# Binder changes against the lipocalin-like domain of *Capnocytophaga*

The target is a lipocalin-like domain-containing protein from *Capnocytophaga*.

Target sequence: MKKIVSLLVAALVLSCSKNDCNCKEEKNDTPKSVLLGTWKITKKVENGEIKELYNDCDANETFVFQEKEAINESFKKGKFNPYDNKLECRSQKEVYPTYEYKKEENKLYLEIEVKGKTYMMPQKITLENNNTQLTIYHNYDAENNYKVYTKQK

Starting binder, a 93-residue minibinder: QNLILNAKPGDDPDKVFLKQLKEVYKEVDAKTSFELYEESFREYFDAYIEKSSNPDEVKELKEEFFKLMERFKRQKLSFKQLLEIMIFVLEQS

Modelled complex:
């Protein structure tokens, strides 16, 4: 049995406190709207150390937020290609069927399925630089483990 | 870390495992590594598969638990959060 969690996001967005004011939801004012698009990794910190991304499969990582789904594509090193002297990079995708962004909490909630049940997995995020820089913190020692993404045009 | 299997052969594996998860959850924090418990859980499951009247159900639990663990390791998520999710899921049973 699946739970429809996305309805909670809509309810939060539509909630307005008013005294004789007009309050309407605009598409650009939804929490999700600031995330929509493609984000490319620009920095990775592991165990407090900045990891170099250039000339590495890790530099190709993206996070894509669509209206319903979120997709994180990362890359693992494959075999060395002797014909062009380049390391092969193998794509690895995590597809989240739904997601929620709760701005007041600085949290992204990603839907996963475990044993036939759905769970909305929280991750701390921050948005900076006029919503063009996204930091996603790992839940394991978040201050020393995070990824920074830059929004693509 | 040593995990003690407290189960009778006919017990419901979901309930037995849920109890074990809750005991471990009391002892971990956000920085507790997967490696501290991984082999202990493998030994626990292997013993439980031999003891249970429902070994296929125990095997399925083992598969789900370690599949989630590998996913969390890959995504740099915490062992504590893995336990929280498994507890939540098993409480829905």
């Amino acid at each position: 049995m699946k739970k429809i969690v996305s309805l909670l996001v809509a309810a939060l967005v539509l909630s307005c406190s008013k005294n004789d004011c007009n309050c309407k939801e605009e598409k650009n004012d939804t929490p999700k709207s600031v995330l929509l698009g493609t984000w490319k990794i620009t920095k990775k910190v592991e165990n407090g150390e900045i990891k170099e991304l250039y000339n590495d499969c890790d530099a190709n990582e993206t996070f894509v937020f669509q209206e319903k789904e979120a997709i994180n594509e990362s890359f693992k090193k494959g075999k060395f290609n002797p014909y062009d002297n380049k390391l092969e990079c193998r794509s690895q995708k995590e597809v989240y069927p739904t997601y929620e962004y709760k701005k007041e909490e600085n949290k992204l909630y990603l839907e996963i399925e475990v044993k036939g049940k759905t769970y909305m997995m929280p991750q701390k995020i921050t948005l900076e630089n006029n919503n063009t820089q996204l930091t996603i913190y790992h839940n394991y020692d978040a201050e020393n483990n995070y990824k920074v993404y830059t929004k693509q045009k | 870390q040593n995990l003690i299997l407290n189960a009778k052969p006919g017990d419901d594996p979901d309930k037995v495992f849920l109890k074990q998860l809750k005991e471990v959850y009391k002892e971990v924090d956000a920085k507790t590594s997967f490696e501290l418990y991984e082999e202990s859980f493998r030994e626990y499951f292997d013993a439980y598969i031999e003891k249970s009247s429902n070994p296929d159900e125990v095997k399925e639990l083992k598969e789900e638990f370690f599949k989630l663990m590998e996913r969390f390791k890959r995504q740099k998520l915490s062992f504590k959060q893995l336990l929280e999710i498994m507890i939540f899921v098993l409480e829905q049973s």

The structures and binding changes on this page are all a model's predictions; none of them was measured.

## R71H/L77Y

The first mutant changed two binder residues. R71, in helix 3, formed a salt bridge with target E94 and lay against target I112. L77, in the loop after helix 3, rested on target M121. Histidine is shorter than arginine and less reliably charged, while tyrosine brings a larger, partly polar ring.

It was R71H/L77Y whose consequences for binding were predicted first: binding worsened, and the starting design stayed the parent. The model did not settle on a trustworthy placement, so no new contacts can be read. A weakened charge pairing with E94 may have contributed, but the two changes were not separated.

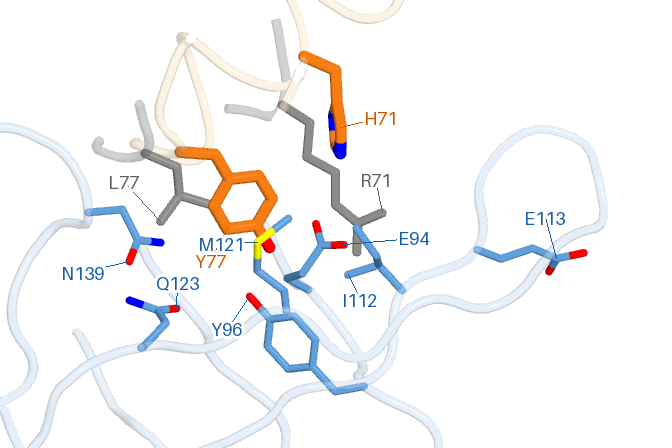
Close-up of R71H and L77Y, with the old side chains in gray, the new ones in orange and target residues including E94, I112 and M121 in blue. The close-ups each come from a single predicted structure, whose polar contacts are dashed; the text counts only contacts that most of the models share.

## K31I/F88I

K31 sat in a binder loop and came only marginally near target D141. F88, in helix 4, stacked against target Y119. Both became isoleucine, which removed a positive charge at 31 and an aromatic ring at 88.

Binding after K31I/F88I was predicted to be weaker, and the starting design remained the parent. The interface could not be modelled with confidence. Losing the flat ring opposite Y119 is a plausible reason, since isoleucine is greasy but not aromatic. K31 had little contact to lose.

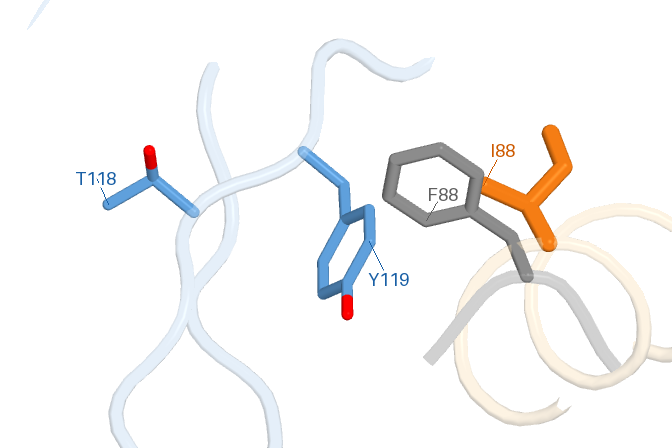
Close-up of F88I, with target residues T118 and Y119.

## D14E/S53D/K76G

D14, in helix 1, held a salt bridge with target K115. S53, in a loop, had no lasting contact with the target. K76, in the loop after helix 3, made only light contact with target E46 and H138. The mutant lengthened the acid at 14, added an acid at 53 and removed the side chain at 76.

The effect of D14E/S53D/K76G on target engagement was a large predicted improvement over the parent, and the mutant became the new parent. E14 kept the salt bridge with K115, and D53 still met nothing on the target. The backbone of G76 hydrogen-bonded to the backbone of target N139. Nearby, E64 gained a salt bridge with K115, R71 hydrogen-bonded to the backbone of E113, and Q75 reached Y96. In exchange, L61 left K115 and R71 left I112. Glycine's lack of a side chain may have let the loop come closer to the target, though the gain belongs to the three changes together.

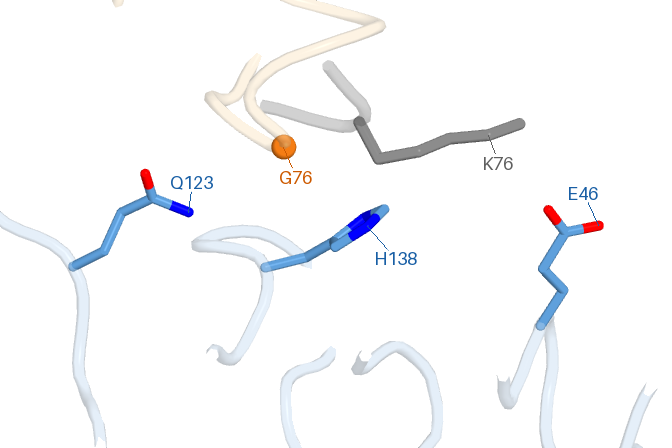
Close-up of K76G, with target residues E46, Q123 and H138.

## K31L/I85P

In the new parent, K31 made slight contact with target Y140. I85, in helix 4, sat against target V114, Y119 and M121. The mutant placed leucine at 31 and proline at 85.

It was K31L/I85P whose consequences came next: binding was predicted to improve plainly, and the mutant was carried forward as the parent. L31 made only a glancing contact with D141, and P85 touched I112 and Y119. The whole pose shifted. L61 returned to K115 and R71 to I112 and E94, while the E64 salt bridge and the contact between Q75 and Y96 were lost. Proline often disturbs helices, yet here it was accepted. The contacts do not show which change brought the gain.

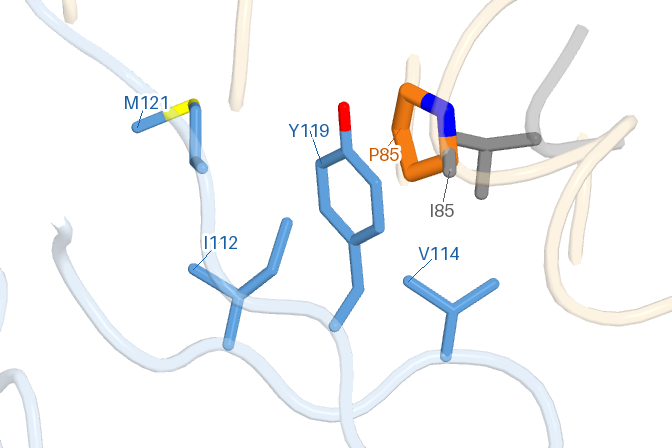
Close-up of I85P, with target residues I112, V114, Y119 and M121.

## E14K/L31F/Q92E

E14 paired with target K115, L31 brushed target D141, and Q92, near the end of helix 4, lay along target K117. The mutant reversed the charge at 14, put an aromatic ring at 31 and added a negative charge at 92.

Binding after E14K/L31F/Q92E was predicted to be weaker, so the parent was kept. K14 had no lasting target contact. F31 settled on target A142, joined there by A30, and E92 stayed on K117 with an added hydrogen bond from its own backbone. These gains did not make up for the loss. The likeliest reason is at 14, where a lysine would repel K115 instead of pairing with it.

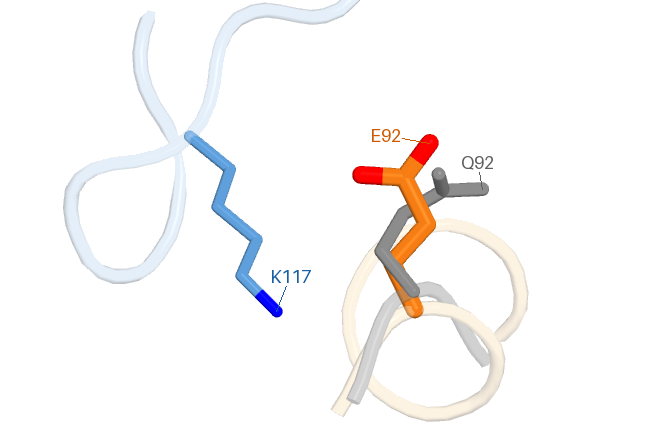
Close-up of Q92E, with target residue K117.

## L77M/V89I

L77 rested on target M121. V89, in helix 4, covered target V114 and K117, and its backbone hydrogen-bonded to K117. Both changes swapped one nonpolar side chain for another of similar character.

The effect of L77M/V89I on target engagement was predicted to be negligible: the mutant was about level with the parent, which was retained. M77 kept M121 and added H138, and I89 kept V114 and K117 but lost the backbone hydrogen bond. G76 gained a backbone hydrogen bond to target N145, while Q75 left E94 and Q92 left K117. Similar size and greasiness probably explain why both positions tolerated the swap.

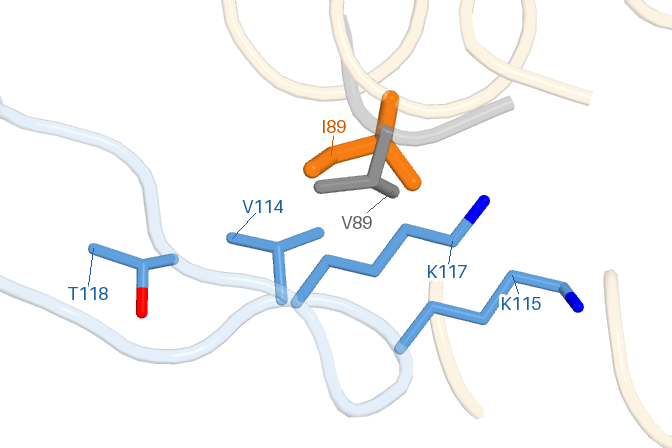
Close-up of V89I, with target residues V114, K115, K117 and T118.

## R74T/P85M/V89W

R74, in helix 3, lay against target Q92. P85 touched I112 and Y119, and V89 covered V114 and K117. The mutant shortened 74 and removed its charge, put a flexible methionine at 85 and placed a very large ring at 89.

For R74T/P85M/V89W, the predicted consequence was much worse binding, and the parent did not change. The model gave no dependable arrangement of the complex. Tryptophan is far bulkier than valine and may not have fitted against V114, but the other two changes could also have done harm.

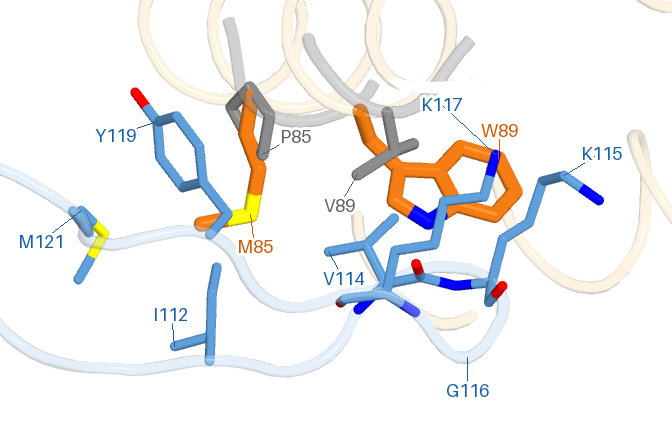
Close-up of P85M and V89W laid onto the earlier design's pose, with target residues including I112, V114, K117 and Y119.

## Q75R/E84F

Q75, in helix 3, touched target E94 and hydrogen-bonded to target Y96. E84, in helix 4, both hydrogen-bonded to and lay against target Y140. The mutant put a positive charge at 75 and a nonpolar ring at 84.

Binding after Q75R/E84F was predicted to be far weaker, and the parent stood. The placement was too uncertain to interpret. Phenylalanine cannot hydrogen-bond through its side chain, so the lost link to Y140 may be part of the reason. Arginine's charge should have suited E94, so charge alone does not explain the result.

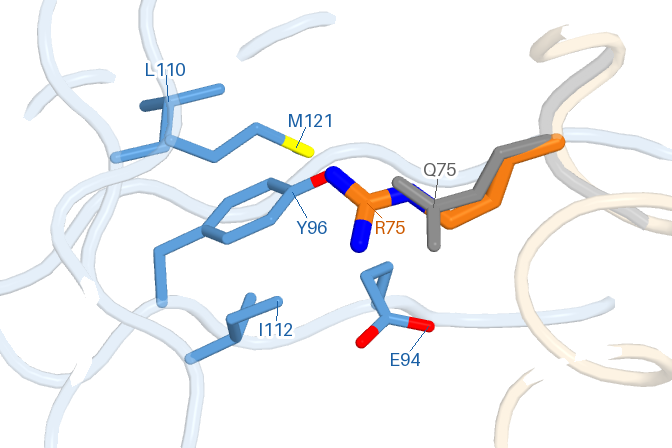
Close-up of Q75R laid onto the earlier design's pose, with target residues including E94, Y96 and I112.

## G76D/Q81E/E84Y

G76 lay lightly near target H138. Q81, in helix 4, sat against target N139 and Y140, and E84 held Y140. The mutant gave the loop a charged side chain, turned the neutral amide at 81 into an acid and replaced the acid at 84 with a ring that can still hydrogen-bond.

The effect of G76D/Q81E/E84Y on target engagement was a large predicted reduction relative to the parent, which was kept. No reliable pose emerged. All three changes fell on the region facing H138, N139 and Y140, and the prediction does not show which one mattered most.

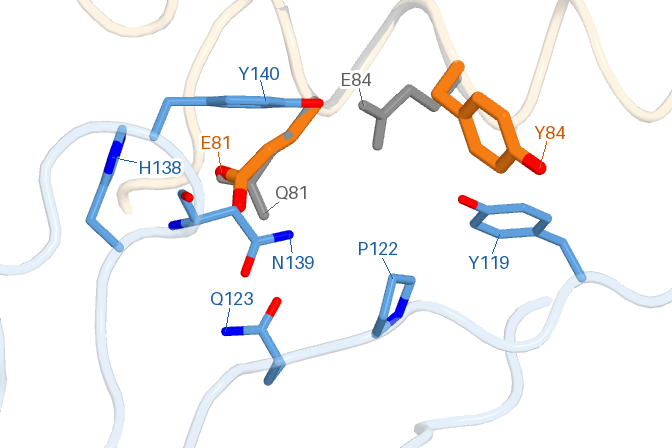
Close-up of Q81E and E84Y laid onto the earlier design's pose, with target residues including H138, N139 and Y140.

## F17L/N54K

F17, in helix 1, and N54, in a loop, had no lasting contact with the target. Leucine kept 17 nonpolar, and lysine added a charge at 54.

For F17L/N54K, binding was predicted to hold at about the parent's level, and the parent was retained. Neither new residue met the target. R71 no longer lay against E94, nor R74 against Q92, yet the prediction hardly moved. The distance of both changes from the target probably accounts for their small effect.

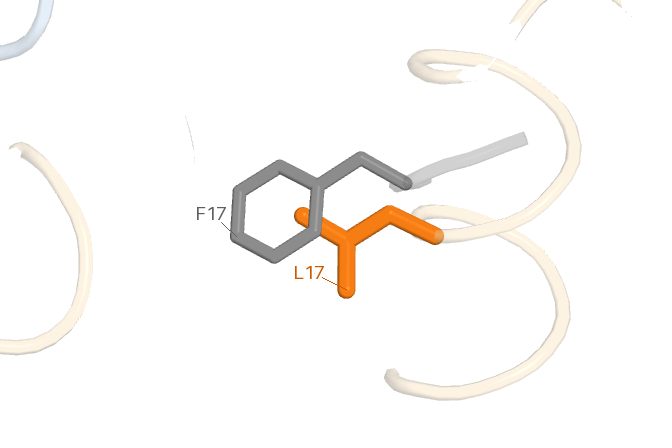
Close-up of F17L, with no target residue near enough to be drawn.

## R74E/S78N/Q92Y

R74 lay against target Q92. S78, in the loop before helix 4, lightly met target H138 and Y140, and the binder's own Q92 rested on target K117. The mutant reversed the charge at 74, enlarged the polar side chain at 78 and put a ring at 92.

Binding after R74E/S78N/Q92Y was predicted to be much weaker, so the parent continued. The binder took up a different pose, in which none of the three new residues kept a steady target contact. An acid at 74 would be unwelcome near target E94, which may have helped to dislodge the original pose.

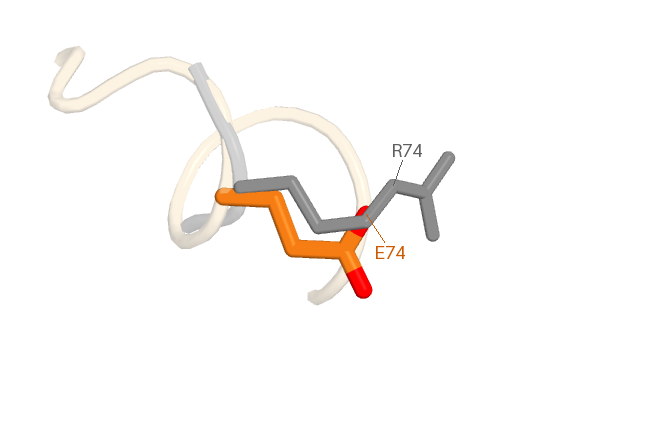
Close-up of R74E, with the old binder laid onto the new pose and no target residue near enough to be drawn.

## Q75A/L77K

Q75 touched E94 and hydrogen-bonded to Y96, and L77 rested on M121. Alanine removed most of the side chain at 75, and lysine brought a charge to 77.

The effect of Q75A/L77K on target engagement was a large predicted loss, and the parent was kept. The pose shifted. K77 still touched M121 and hydrogen-bonded to target Q123, and the backbone of A75 also hydrogen-bonded to Q123. G76 joined N139 backbone to backbone, and Q81 moved from Y140 to M121 while hydrogen-bonding to N139. Both L61 and E64 lost K115. Alanine has no polar side chain to replace glutamine's link to Y96, which may be one cause. The new hydrogen bonds did not rescue the prediction.

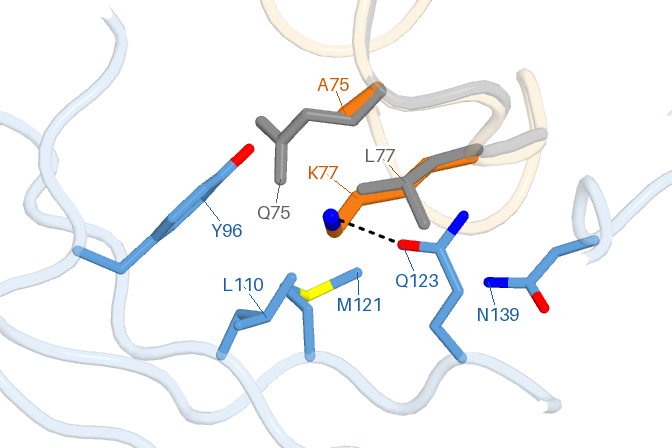
Close-up of Q75A and L77K, with the old binder laid onto the new pose and target residues including Y96, M121 and Q123.

## R74K/Q81W

R74 lay against target Q92, and Q81 against N139 and Y140. Lysine kept the positive charge at 74, while tryptophan replaced a medium-sized amide at 81 with a large ring.

It was R74K/Q81W whose predicted consequences were again tested against the same parent: binding worsened greatly, and the parent remained. The model could not place the interface with confidence. Since 74 kept its charge, the bulk of W81 and its missing amide are the likelier problem, though this was not isolated.

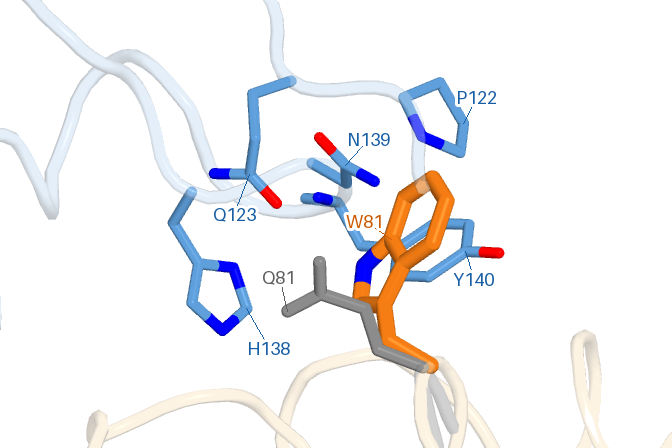
Close-up of Q81W laid onto the earlier design's pose, with target residues including H138, N139 and Y140.

## F72Y/S78N/K80F

F72, in helix 3, was buried against target I112 and M121. S78 lightly met H138 and Y140, and K80, in helix 4, lay on Y140. The mutant added a hydroxyl to the ring at 72, enlarged 78 and replaced the charge at 80 with a ring.

Binding after F72Y/S78N/K80F was predicted to be far weaker, and the parent was unchanged. The pose was different: Y72 only grazed E94, N78 grazed target Q92, and F80 moved onto E46 and H138. A polar hydroxyl suits the nonpolar pair I112 and M121 poorly, which may have contributed.

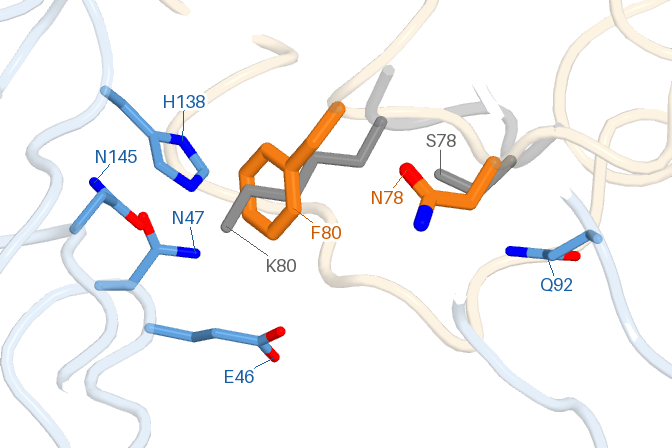
Close-up of S78N and K80F, with the old binder laid onto the new pose and target residues including E46, Q92 and H138.

## A30Q/F72L/G76K

A30, in a loop, sat against target Y140. F72 covered I112 and M121, and G76 lay lightly near H138. The mutant put a longer polar side chain at 30, a smaller nonpolar one without a ring at 72 and a long charged one at 76.

The effect of A30Q/F72L/G76K on target engagement was a severe predicted reduction relative to the parent, which was kept. The complex was not modelled convincingly. Leucine fills less space than phenylalanine against I112 and M121, one possible reason among three changes.

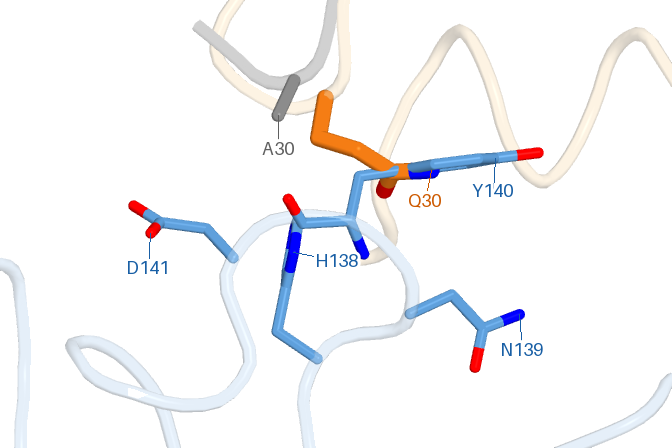
Close-up of A30Q laid onto the earlier design's pose, with target residues H138, N139, Y140 and D141.

## P85V/V89I/L90F

P85 touched I112 and Y119, V89 covered V114 and K117, and L90, in helix 4, lay on K115. All three replacements were nonpolar.

For P85V/V89I/L90F, binding was predicted to worsen greatly, and the parent stayed in place. V85 met V114 and Y119, I89 met V114 and K115, and F90 had only a faint contact with K115. Q75 gained a hydrogen bond to E94, but L61 and E64 both lost K115. The larger ring at 90 may have fitted badly beside K115. V89I had been tolerated alongside L77M, so it is a less likely cause.

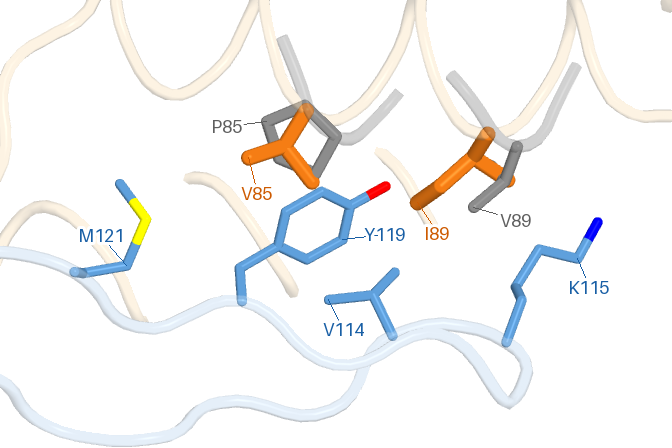
Close-up of P85V and V89I, with the old binder laid onto the new pose and target residues V114, K115, Y119 and M121.

## E64L/S78P/F88M

E64, in helix 3, lay on K115 and hydrogen-bonded to its backbone. S78 lightly met H138 and Y140, and F88 stacked on Y119. The mutant removed the charge at 64, put a rigid proline at 78 and gave up the ring at 88.

Binding after E64L/S78P/F88M was predicted to be much weaker, and the parent was retained. No trustworthy pose was found. Leucine can neither pair with the charge of K115 nor hydrogen-bond to its backbone, a likely part of the loss.

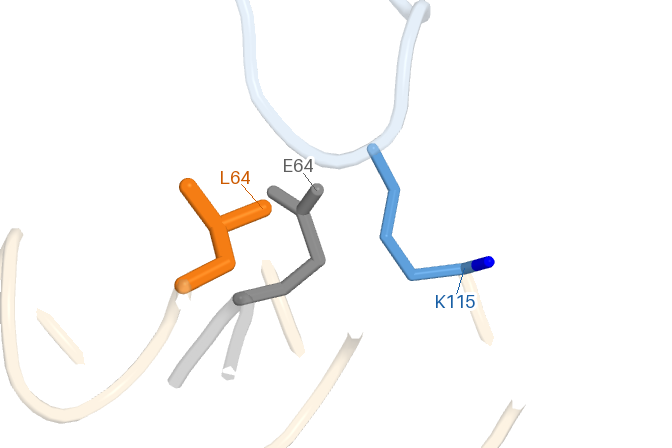
Close-up of E64L laid onto the earlier design's pose, with target residue K115.

## Y25H/E84P

Y25, in helix 1, lightly met Y140, and E84 both touched and hydrogen-bonded to the same target residue. Histidine is a smaller ring, and proline removes the acid at 84.

The effect of Y25H/E84P on target engagement was a large predicted reduction, and the parent was not replaced. H25 had no lasting contact, and P84 only skimmed Y119. R71 hydrogen-bonded to the backbone of E113 and Q75 to E94, but E14 lost its salt bridge with K115, Q75 lost Y96 and Q92 lost K117. Proline cannot replace the glutamate's hydrogen bond to Y140, which probably contributed.

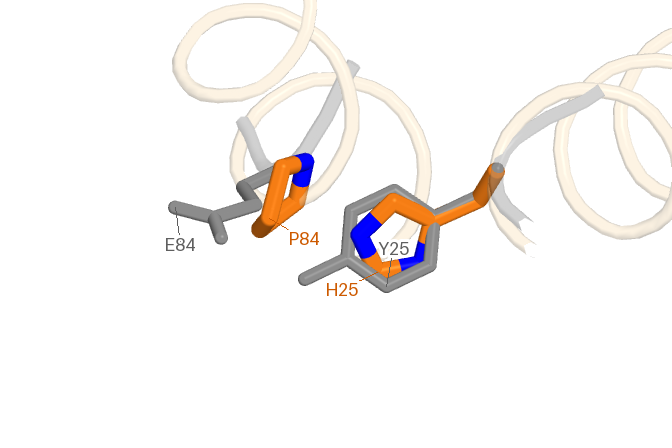
Close-up of Y25H and E84P, with the old binder laid onto the new pose and no target residue near enough to be drawn.

## Final design

The overall best was the K31L/I85P mutant, which also carried D14E, S53D and K76G. Its binding was predicted to be far stronger than the starting design's, with a confidently modelled interface.

Final binder sequence: QNLILNAKPGDDPEKVFLKQLKEVYKEVDALTSFELYEESFREYFDAYIEKSDNPDEVKELKEEFFKLMERFKRQGLSFKQLLEPMIFVLEQS

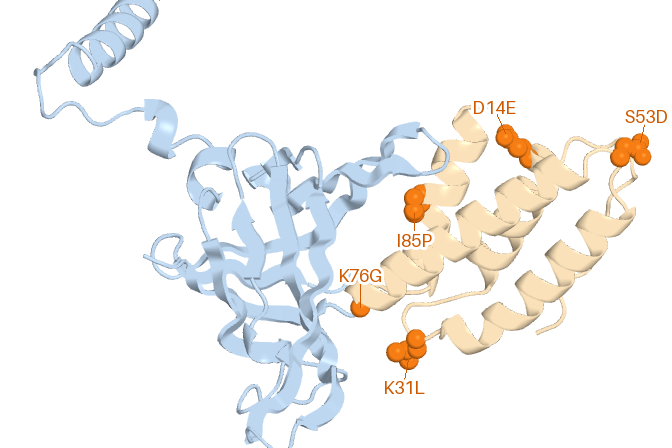
The whole final complex, with the target in pale blue, the binder in pale orange and the side chains that differ from the start as orange spheres.

## What this target wants from a binder

The predictions favor acids facing target K115. Glutamate at 14 kept the salt bridge in the final design, and lysine there accompanied a loss. Glutamate at 64 also looks worth keeping, although leucine was tried only alongside other changes.

Across the nonpolar patch of I112, V114, Y119 and M121, they favor phenylalanine at 72 and 88, and a modest nonpolar residue at 77 and 89. Methionine at 77 and isoleucine at 89 were tolerated together, whereas mutants with tyrosine or lysine at 77, or tryptophan at 89, did worse. Proline at 85 belonged to the best design; mutants with methionine or valine there fell well behind, always with other changes present.

Near E94 and Y96, arginine at 71 and glutamine at 75 are the safer choices. Arginine at 74 is less clear: threonine, glutamate and lysine all appeared in poor mutants, but its contact with target Q92 could vanish at little predicted cost.

Around H138, N139 and Y140, the predictions favor glycine at 76, glutamine at 81 and glutamate at 84. Aspartate or lysine at 76, an acid or large ring at 81, and phenylalanine, tyrosine or proline at 84 are best avoided, though none was tested alone. Positions 17 and 54, away from the target, appear freer to vary.